Biochemist: A loop phenylalanine stands out in this site on an anti-sigma factor antagonist from an unclassified Rivularia, and our binder is a nanobody.

The target reads: MQTILESQKFTIVKLQNSITAANAYQIERKITTVLRENSHLNILVDLRQVEFMDSSGLMALMSSCKLAQSLQKRFSLCSVSNSLKIIIELTQLDNVFEIFESEAKYRETL

The starting nanobody reads: QVQLVESGGGLVQAGGSLRLSCAASESISRLLLAGWFRQAPGPEREFVATITWSKGNPYYRNSVKGRFTISRDNAKNTVYLQMNNMKPEDTAVYYCAAFARGRRSPSELDEYWGQGTQVTVSS

The two are predicted to dock like this:
């Protein structure tokens, strides 16, 4: 009888709008709730509809990434817009976050 | 204490133009990016345009591409937003912002925000 491989599922969190001090707390809570309550080891945050983040938005993602690492879960971003990509690069967070061009590219690594 | 001061707001008819200026009271150390954001009643503050301070590369919200142009003058510590072919949907308080590399961590930003200037587009 063939051994059944444990399938790794992922959870996708789709964000929209700019992520700033006005909503960063709610966004962080949404992601960290998923991290704590979902059994999936892989979490993908889809940024396709996010045009900008200020420091509060970046900190919310950093805190979520740190929680994922403490839970031994994979935290990834995808579909980062050109305007947002530049702020991630200028803050050197491209060395911290695992970033995929698209959800499709992310799925290729599972 | 760096202060950002916006000017150039006001009332304009649809199809008209305005030019916003934002001057910093002194140069900002480690400045990475400057830009414009806006807030209309109801929606949250939304991105309009940013420009990298060193190279001058601009980035725009899709709904303003081709109508708005961001520029900057490093020597005057000033960023500009030329707004052409304005629409009633552009009515908002416009805020200038500047983002500098944080002193405590390279992944942090120091943020500077102006107090905003009202732009009203009449139909």
């Amino acid at each position: 009888m063939q051994t059944i491989l444990e399938s790794q599922k992922f959870t996708i969190v789709k964000l929209q709008n700019s992520i700033t001090a006005a909503n960063a707390y709610q966004i962080e809570r949404k992601i960290t709730t998923v991290l704590r309550e979902n059994s999936h080891l892989n979490i993908l945050v889809d940024l396709r509809q996010v045009e900008f983040m200020d420091s509060s938005g970046l900190m919310a993602l950093m805190s979520s990434c740190k929680l994922a690492q403490s839970l031994q879960k994979r935290f990834s971003l995808c579909s980062v817009s050109n305007s947002l990509k530049i702020i991630i690069e200028l803050t050197q967070l491209d060395n911290v976050f695992e970033i995929f061009e698209s959800e499709a590219k992310y799925r290729e690594t599972l | 204490q760096v202060q950002l001061v916006e000017s150039g707001g006001g009332l304009v008819q649809a199809g008209g133009s305005l030019r916003l200026s934002c001057a910093a009271s002194e140069s900002i150390s480690r400045l990475l990016l400057a830009g414009w954001f806006r807030q209309a009643p109801g929606p949250e503050r939304e991105f309009v345009a940013t420009i990298t301070w060193s190279k001058g590369n601009p980035y725009y919200r899709n709904s303003v591409k081709g109508r708005f142009t961001i520029s900057r003058d490093n020597a005057k510590n000033t960023v500009y937003l030329q707004m052409n072919n304005m629409k009633p949907e552009d009515t908002a308080v416009y805020y200038c912002a500047a983002f500098a590399r944080g002193r405590r961590s390279p992944s942090e930003l120091d943020e500077y925000w102006g107090q905003g200037t009202q732009v009203t587009v009449s139909s």

How do they meet?

Structural biologist: That residue is the target's Phe52, which lies against the binder's Phe37, Phe47 and Phe99. The binder also reaches a hydrophobic helical patch formed by target Ile86, Ile87 and Leu90. Numbering runs sequentially along each chain, with no antibody scheme. Every structure and outcome here is computed, with nothing measured in a lab.

Biochemist: In the first trial, how do R101K and S107K, both in CDR3, affect the favourability of binding?

Structural biologist: It is predicted to fall steeply. Originally, binder Arg101 hydrogen-bonds to the backbone of target Leu90, and binder Ser107 rests against target Leu93. The variant cannot be placed reliably, so neither lysine can be singled out.

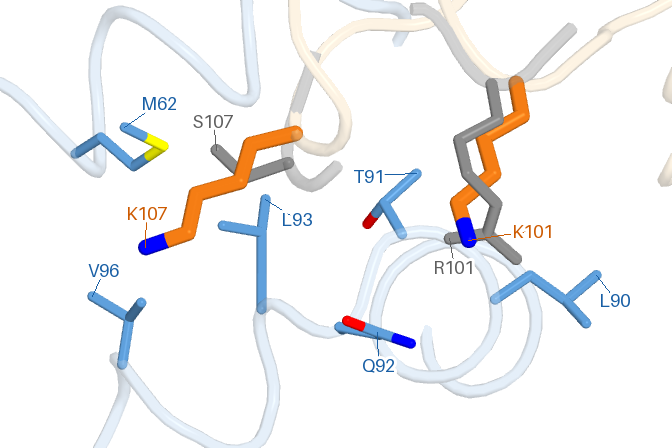
R101K and S107K are shown near target Leu90 and Leu93, with old side chains gray, new ones orange and target residues blue. Throughout, dashed lines are the polar contacts of just the one model drawn; a bond that most other predictions lack is treated as absent in the text.

Biochemist: Does L32I in CDR1, together with S107T, make binding tighter or looser?

Structural biologist: Much looser, as modelled. Binder Leu32 normally meets target Leu90, but this variant finds no dependable pose. Both swaps add a branch next to the backbone, which may disturb the fit at either position.

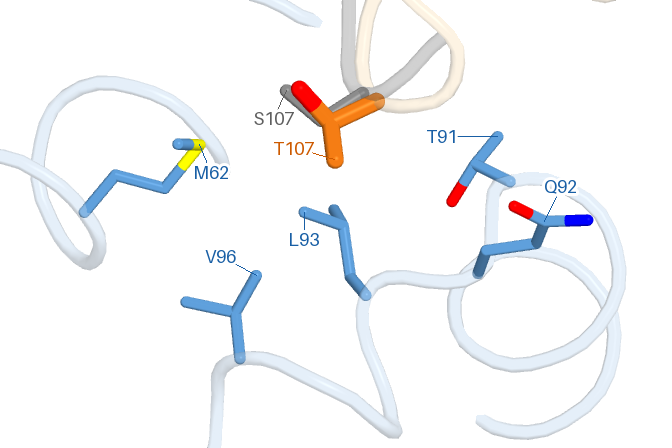
S107T is shown with target Thr91, Gln92 and Leu93.

Biochemist: Does L33I, also in CDR1, match, exceed or fall short of the running best?

Structural biologist: Its predicted binding falls short, so the starting design stays. Binder Leu33 grazes target Phe52, Ile87 and Leu90. Isoleucine settles onto Ile87, but binder Leu109 loses that same partner, and binder Arg61 loses its packing against target Glu51. The local gain may come at their expense.

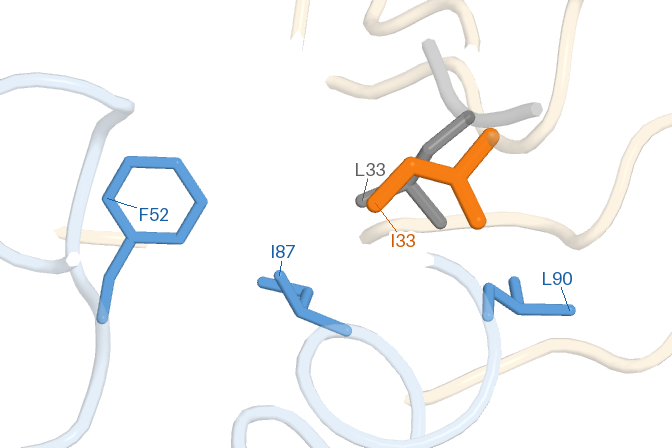
L33I appears beside target Phe52, Ile87 and Leu90.

Biochemist: Do Y59Q in CDR2 and E111D in CDR3 give the target a stronger partner?

Structural biologist: Yes, a stronger one by prediction, and both carry forward. Binder Gln59 keeps the tyrosine's contacts with target Ser83 and Ile86 but drops Asn82. Binder Asp111 keeps the hydrogen bonds to target Ser55 and now nestles against it, while remaining near the like charge of target Asp54. A shorter acid may fit better there, though this trial cannot divide the credit.

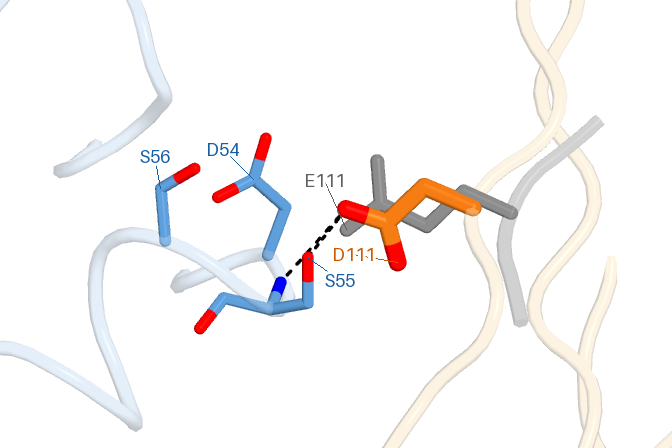
E111D is drawn with target Asp54, Ser55 and Ser56.

Biochemist: What would you expect from P106R with S107A in CDR3?

Structural biologist: I would expect weaker binding. Binder Pro106 only brushes target Thr91 and Gln92, whereas arginine hydrogen-bonds to Gln92. Alanine keeps the serine's contacts with target Met62 and Leu93. These contacts do not explain the decline.

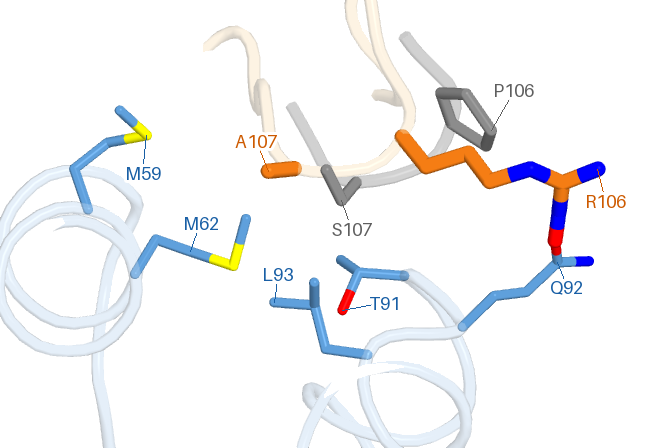
P106R and S107A are shown near target Met62, Gln92 and Leu93.

Biochemist: How does the favourability of binding respond to L33N with D111Y?

Structural biologist: It drops sharply in the prediction, and no trustworthy pose emerges. The swaps remove a hydrophobic side chain from target Phe52 and Leu90, and the carboxylate that bonds to target Ser55. Either loss could be responsible.

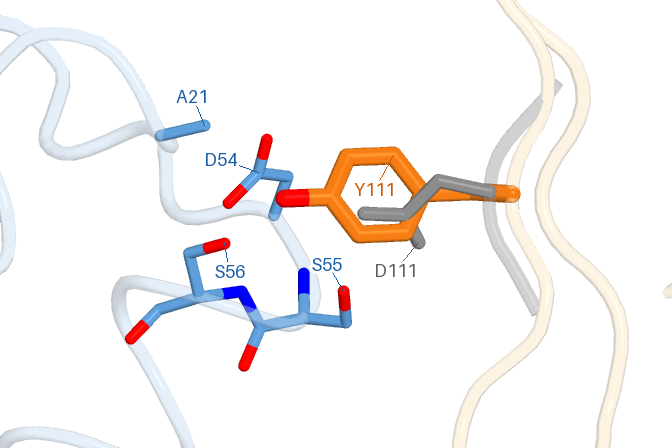
D111Y is laid onto the earlier design's pose beside target Asp54, Ser55 and Ser56.

Biochemist: Does S29P in CDR1 bind more tightly or more loosely than the running best?

Structural biologist: More tightly, as computed, so the swap is kept. Neither serine nor proline makes a lasting target contact here, but binder Leu33 gains one with target Ile87. Proline restricts the backbone and may hold the loop in a helpful shape.

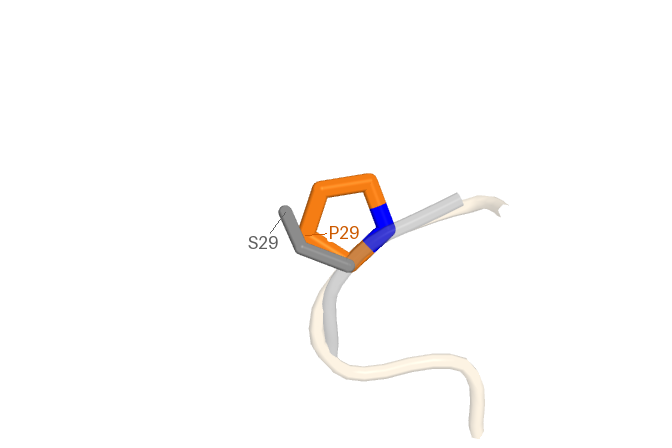
S29P is shown with no target residue close enough to draw.

Biochemist: Does F99L in CDR3 retain the running best's binding, exceed it or fall short?

Structural biologist: It is predicted to fall far short. Binder Phe99 lies against target Phe52 and Asp54, while leucine meets target Ile87 instead. Binder Leu33 also loses target Phe52 and Leu90. The broad aromatic ring seems to organise the surrounding hydrophobic cluster.

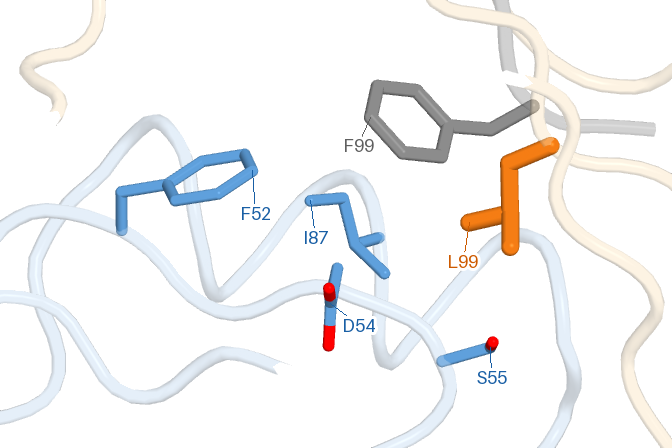
F99L appears among target Phe52, Asp54 and Ile87.

Biochemist: Would L32E make a stronger partner?

Structural biologist: No, a far weaker one, as modelled. Glutamate still reaches target Leu90, as the leucine does, but binder Leu33 trades Leu90 for target Ile86. Pressing a charge against a hydrophobic side chain probably sacrifices hydration with little in return.

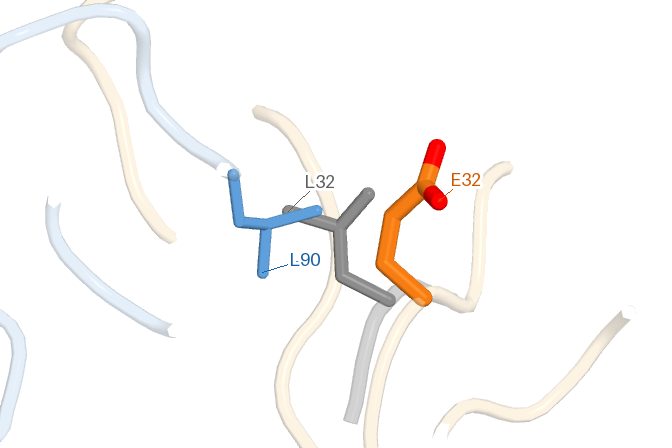
L32E is drawn beside target Leu90.

Biochemist: What do you expect of R104G in CDR3?

Structural biologist: Roughly unchanged binding is expected, and the running best stays as it is. Neither residue engages the target steadily, so the arginine looks dispensable. Binder Leu109 picks up target Leu58 without evident benefit.

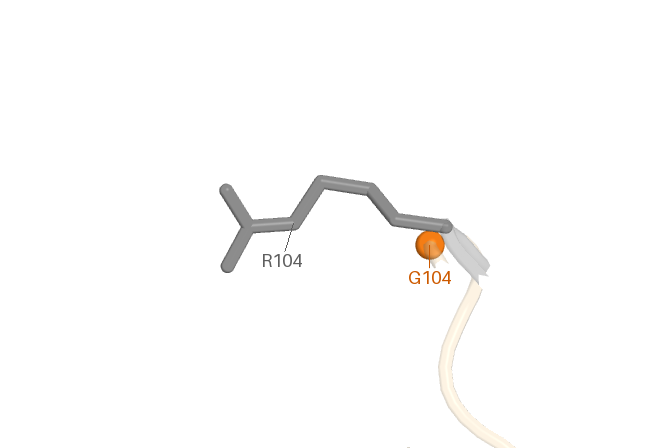
R104G is shown without any target residue in drawing range.

Biochemist: What do P106Y and L109E, both in CDR3, do to the favourability of binding?

Structural biologist: They lower it greatly, by prediction. In the running best, binder Pro106 touches target Gln92, and binder Leu109 sits against target Ser55 and Ile87. The variant's placement is uncertain. Burying a charge in the leucine's place is a plausible cause, but the tyrosine may contribute.

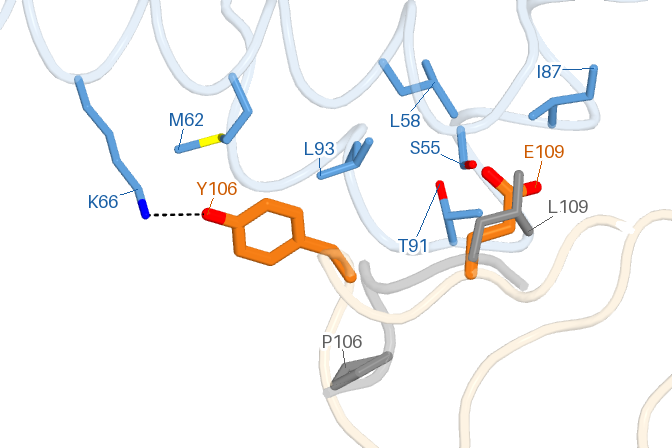
P106Y and L109E appear with target Ser55, Leu58, Ile87 and Leu93.

Biochemist: Is binding tighter or looser when L33I is paired with F99M?

Structural biologist: Far looser, as computed. Binder Met99 touches target Asp54, Leu58 and Ile87 but abandons Phe52. Binder Ile33 keeps target Leu90 while losing Phe52 and Ile87. Poorer coverage of target Phe52 would fit the F99L result, although L33I is also unfavourable alone on the starting design.

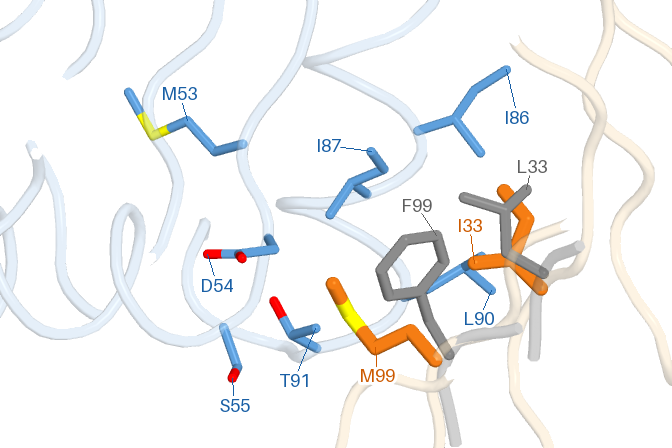
L33I and F99M are shown near target Asp54, Ile87 and Leu90.

Biochemist: Does R104G with S107H exceed, match or fall short of the running best?

Structural biologist: It exceeds it in predicted binding, and both swaps carry forward. Where binder Ser107 meets just target Leu93, histidine spans target Gln92, Leu93 and Val96 and hydrogen-bonds to the backbone of Thr91. The binder's framework Glu44 also gains a hydrogen bond to target Asn23. Since R104G alone changes little, histidine probably supplies the gain, its ring offering both surface and a polar nitrogen.

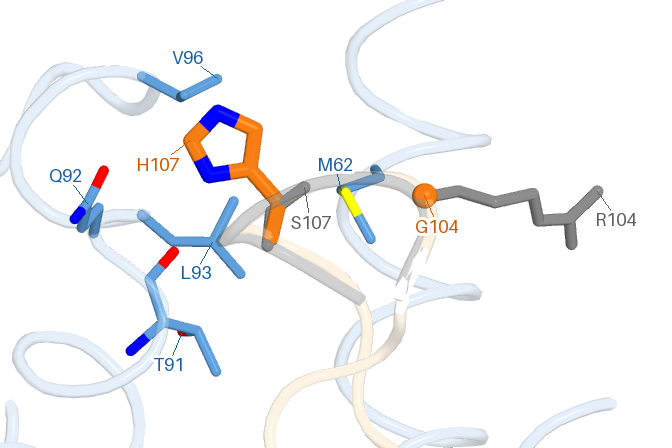
R104G and S107H are drawn with target Thr91, Gln92, Leu93 and Val96.

Biochemist: Does D111N offer the target a stronger partner?

Structural biologist: No, a much weaker one is predicted. Asparagine removes the like charge beside target Asp54, but loses the aspartate's hydrogen bonds to target Ser55. A new backbone bond from binder Leu109 to that serine does not compensate. Ser55 begins a helix, where free backbone amides commonly welcome a carboxylate, and that attraction apparently outweighs the repulsion.

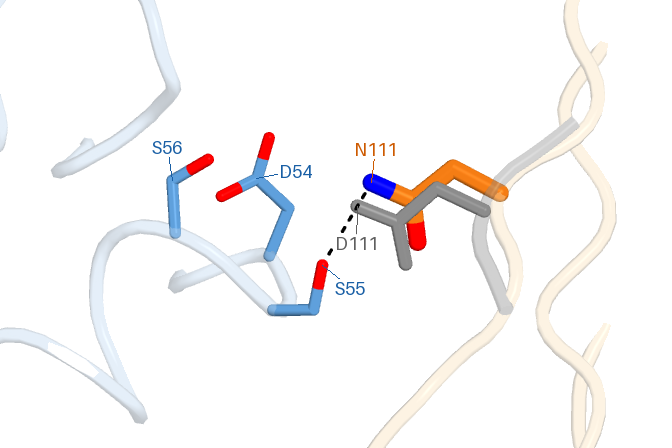
D111N appears beside target Asp54, Ser55 and Ser56.

Biochemist: What would you expect with Q59W and R101L?

Structural biologist: I would expect much weaker binding. Tryptophan keeps target Asn82 and Ser83 but loses Ile86, all of which binder Gln59 touches in the running best. Binder position 101 only skims target Leu90 either way. Binder Leu33 also parts from target Phe52 and Leu90, suggesting a wider shift that either swap could cause.

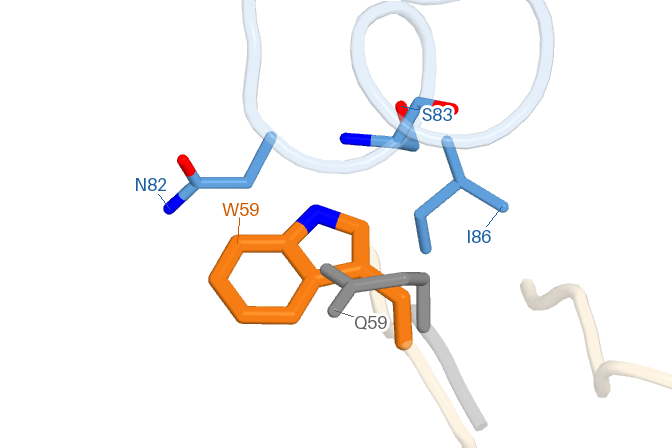
Q59W is shown with target Asn82, Ser83 and Ile86.

Biochemist: How is the favourability of binding affected by L32M plus the CDR2 swap T50R?

Structural biologist: It falls a long way, as modelled. Methionine preserves the contact with target Leu90. Binder Thr50 touches target Phe52, whereas arginine reaches target Ile86, and binder Leu109 loses target Thr91. A long, charged side chain may suit this hydrophobic area poorly, but the trial does not separate the swaps.

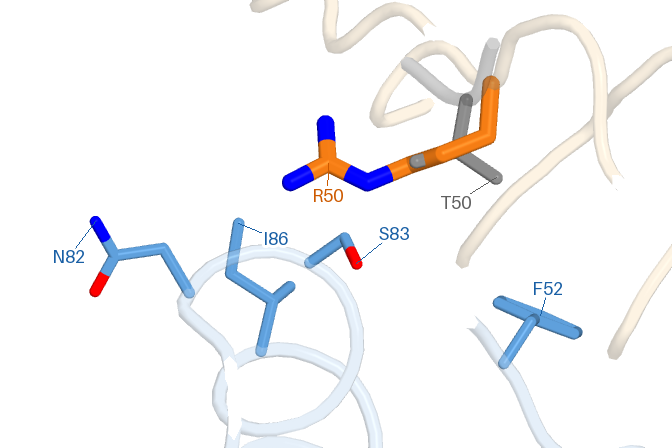
T50R is drawn among target Phe52, Ser83 and Ile86.

Biochemist: Which design is best overall?

Structural biologist: The one carrying S29P, Y59Q, R104G, S107H and E111D. It is predicted to bind far better than the start, with a confidently modelled interface.

Its sequence is: QVQLVESGGGLVQAGGSLRLSCAASESIPRLLLAGWFRQAPGPEREFVATITWSKGNPQYRNSVKGRFTISRDNAKNTVYLQMNNMKPEDTAVYYCAAFARGRGSPHELDDYWGQGTQVTVSS

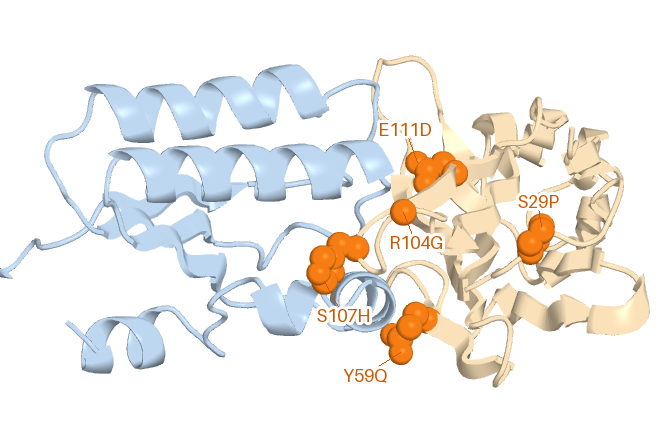
The whole final complex shows the target in pale blue and the binder in pale orange, with side chains that differ from the start as orange spheres.

Biochemist: So what does this target want from a binder?

Structural biologist: The predictions favour a hydrophobic centre: aromatic binder Phe99 against target Phe52, and binder leucines at 32, 33 and 109 across target Leu58, Ile87 and Leu90. Binder Phe37, Phe47 and Thr50 also surround Phe52, and binder Arg61 forms a salt bridge with target Glu51, though no trial isolates their contributions.

Around that centre, they favour binder Asp111 bonding to target Ser55, binder His107 reaching the backbone of target Thr91, and proline at binder position 29. Binder Gln59 is accommodated beside target Ser83 and Ile86, while binder position 104 needs no side chain.

They disfavour new charges against the hydrophobic patch, leucine or methionine in place of binder Phe99, isoleucine at binder position 33, and neutralising binder Asp111 merely because another acid lies nearby.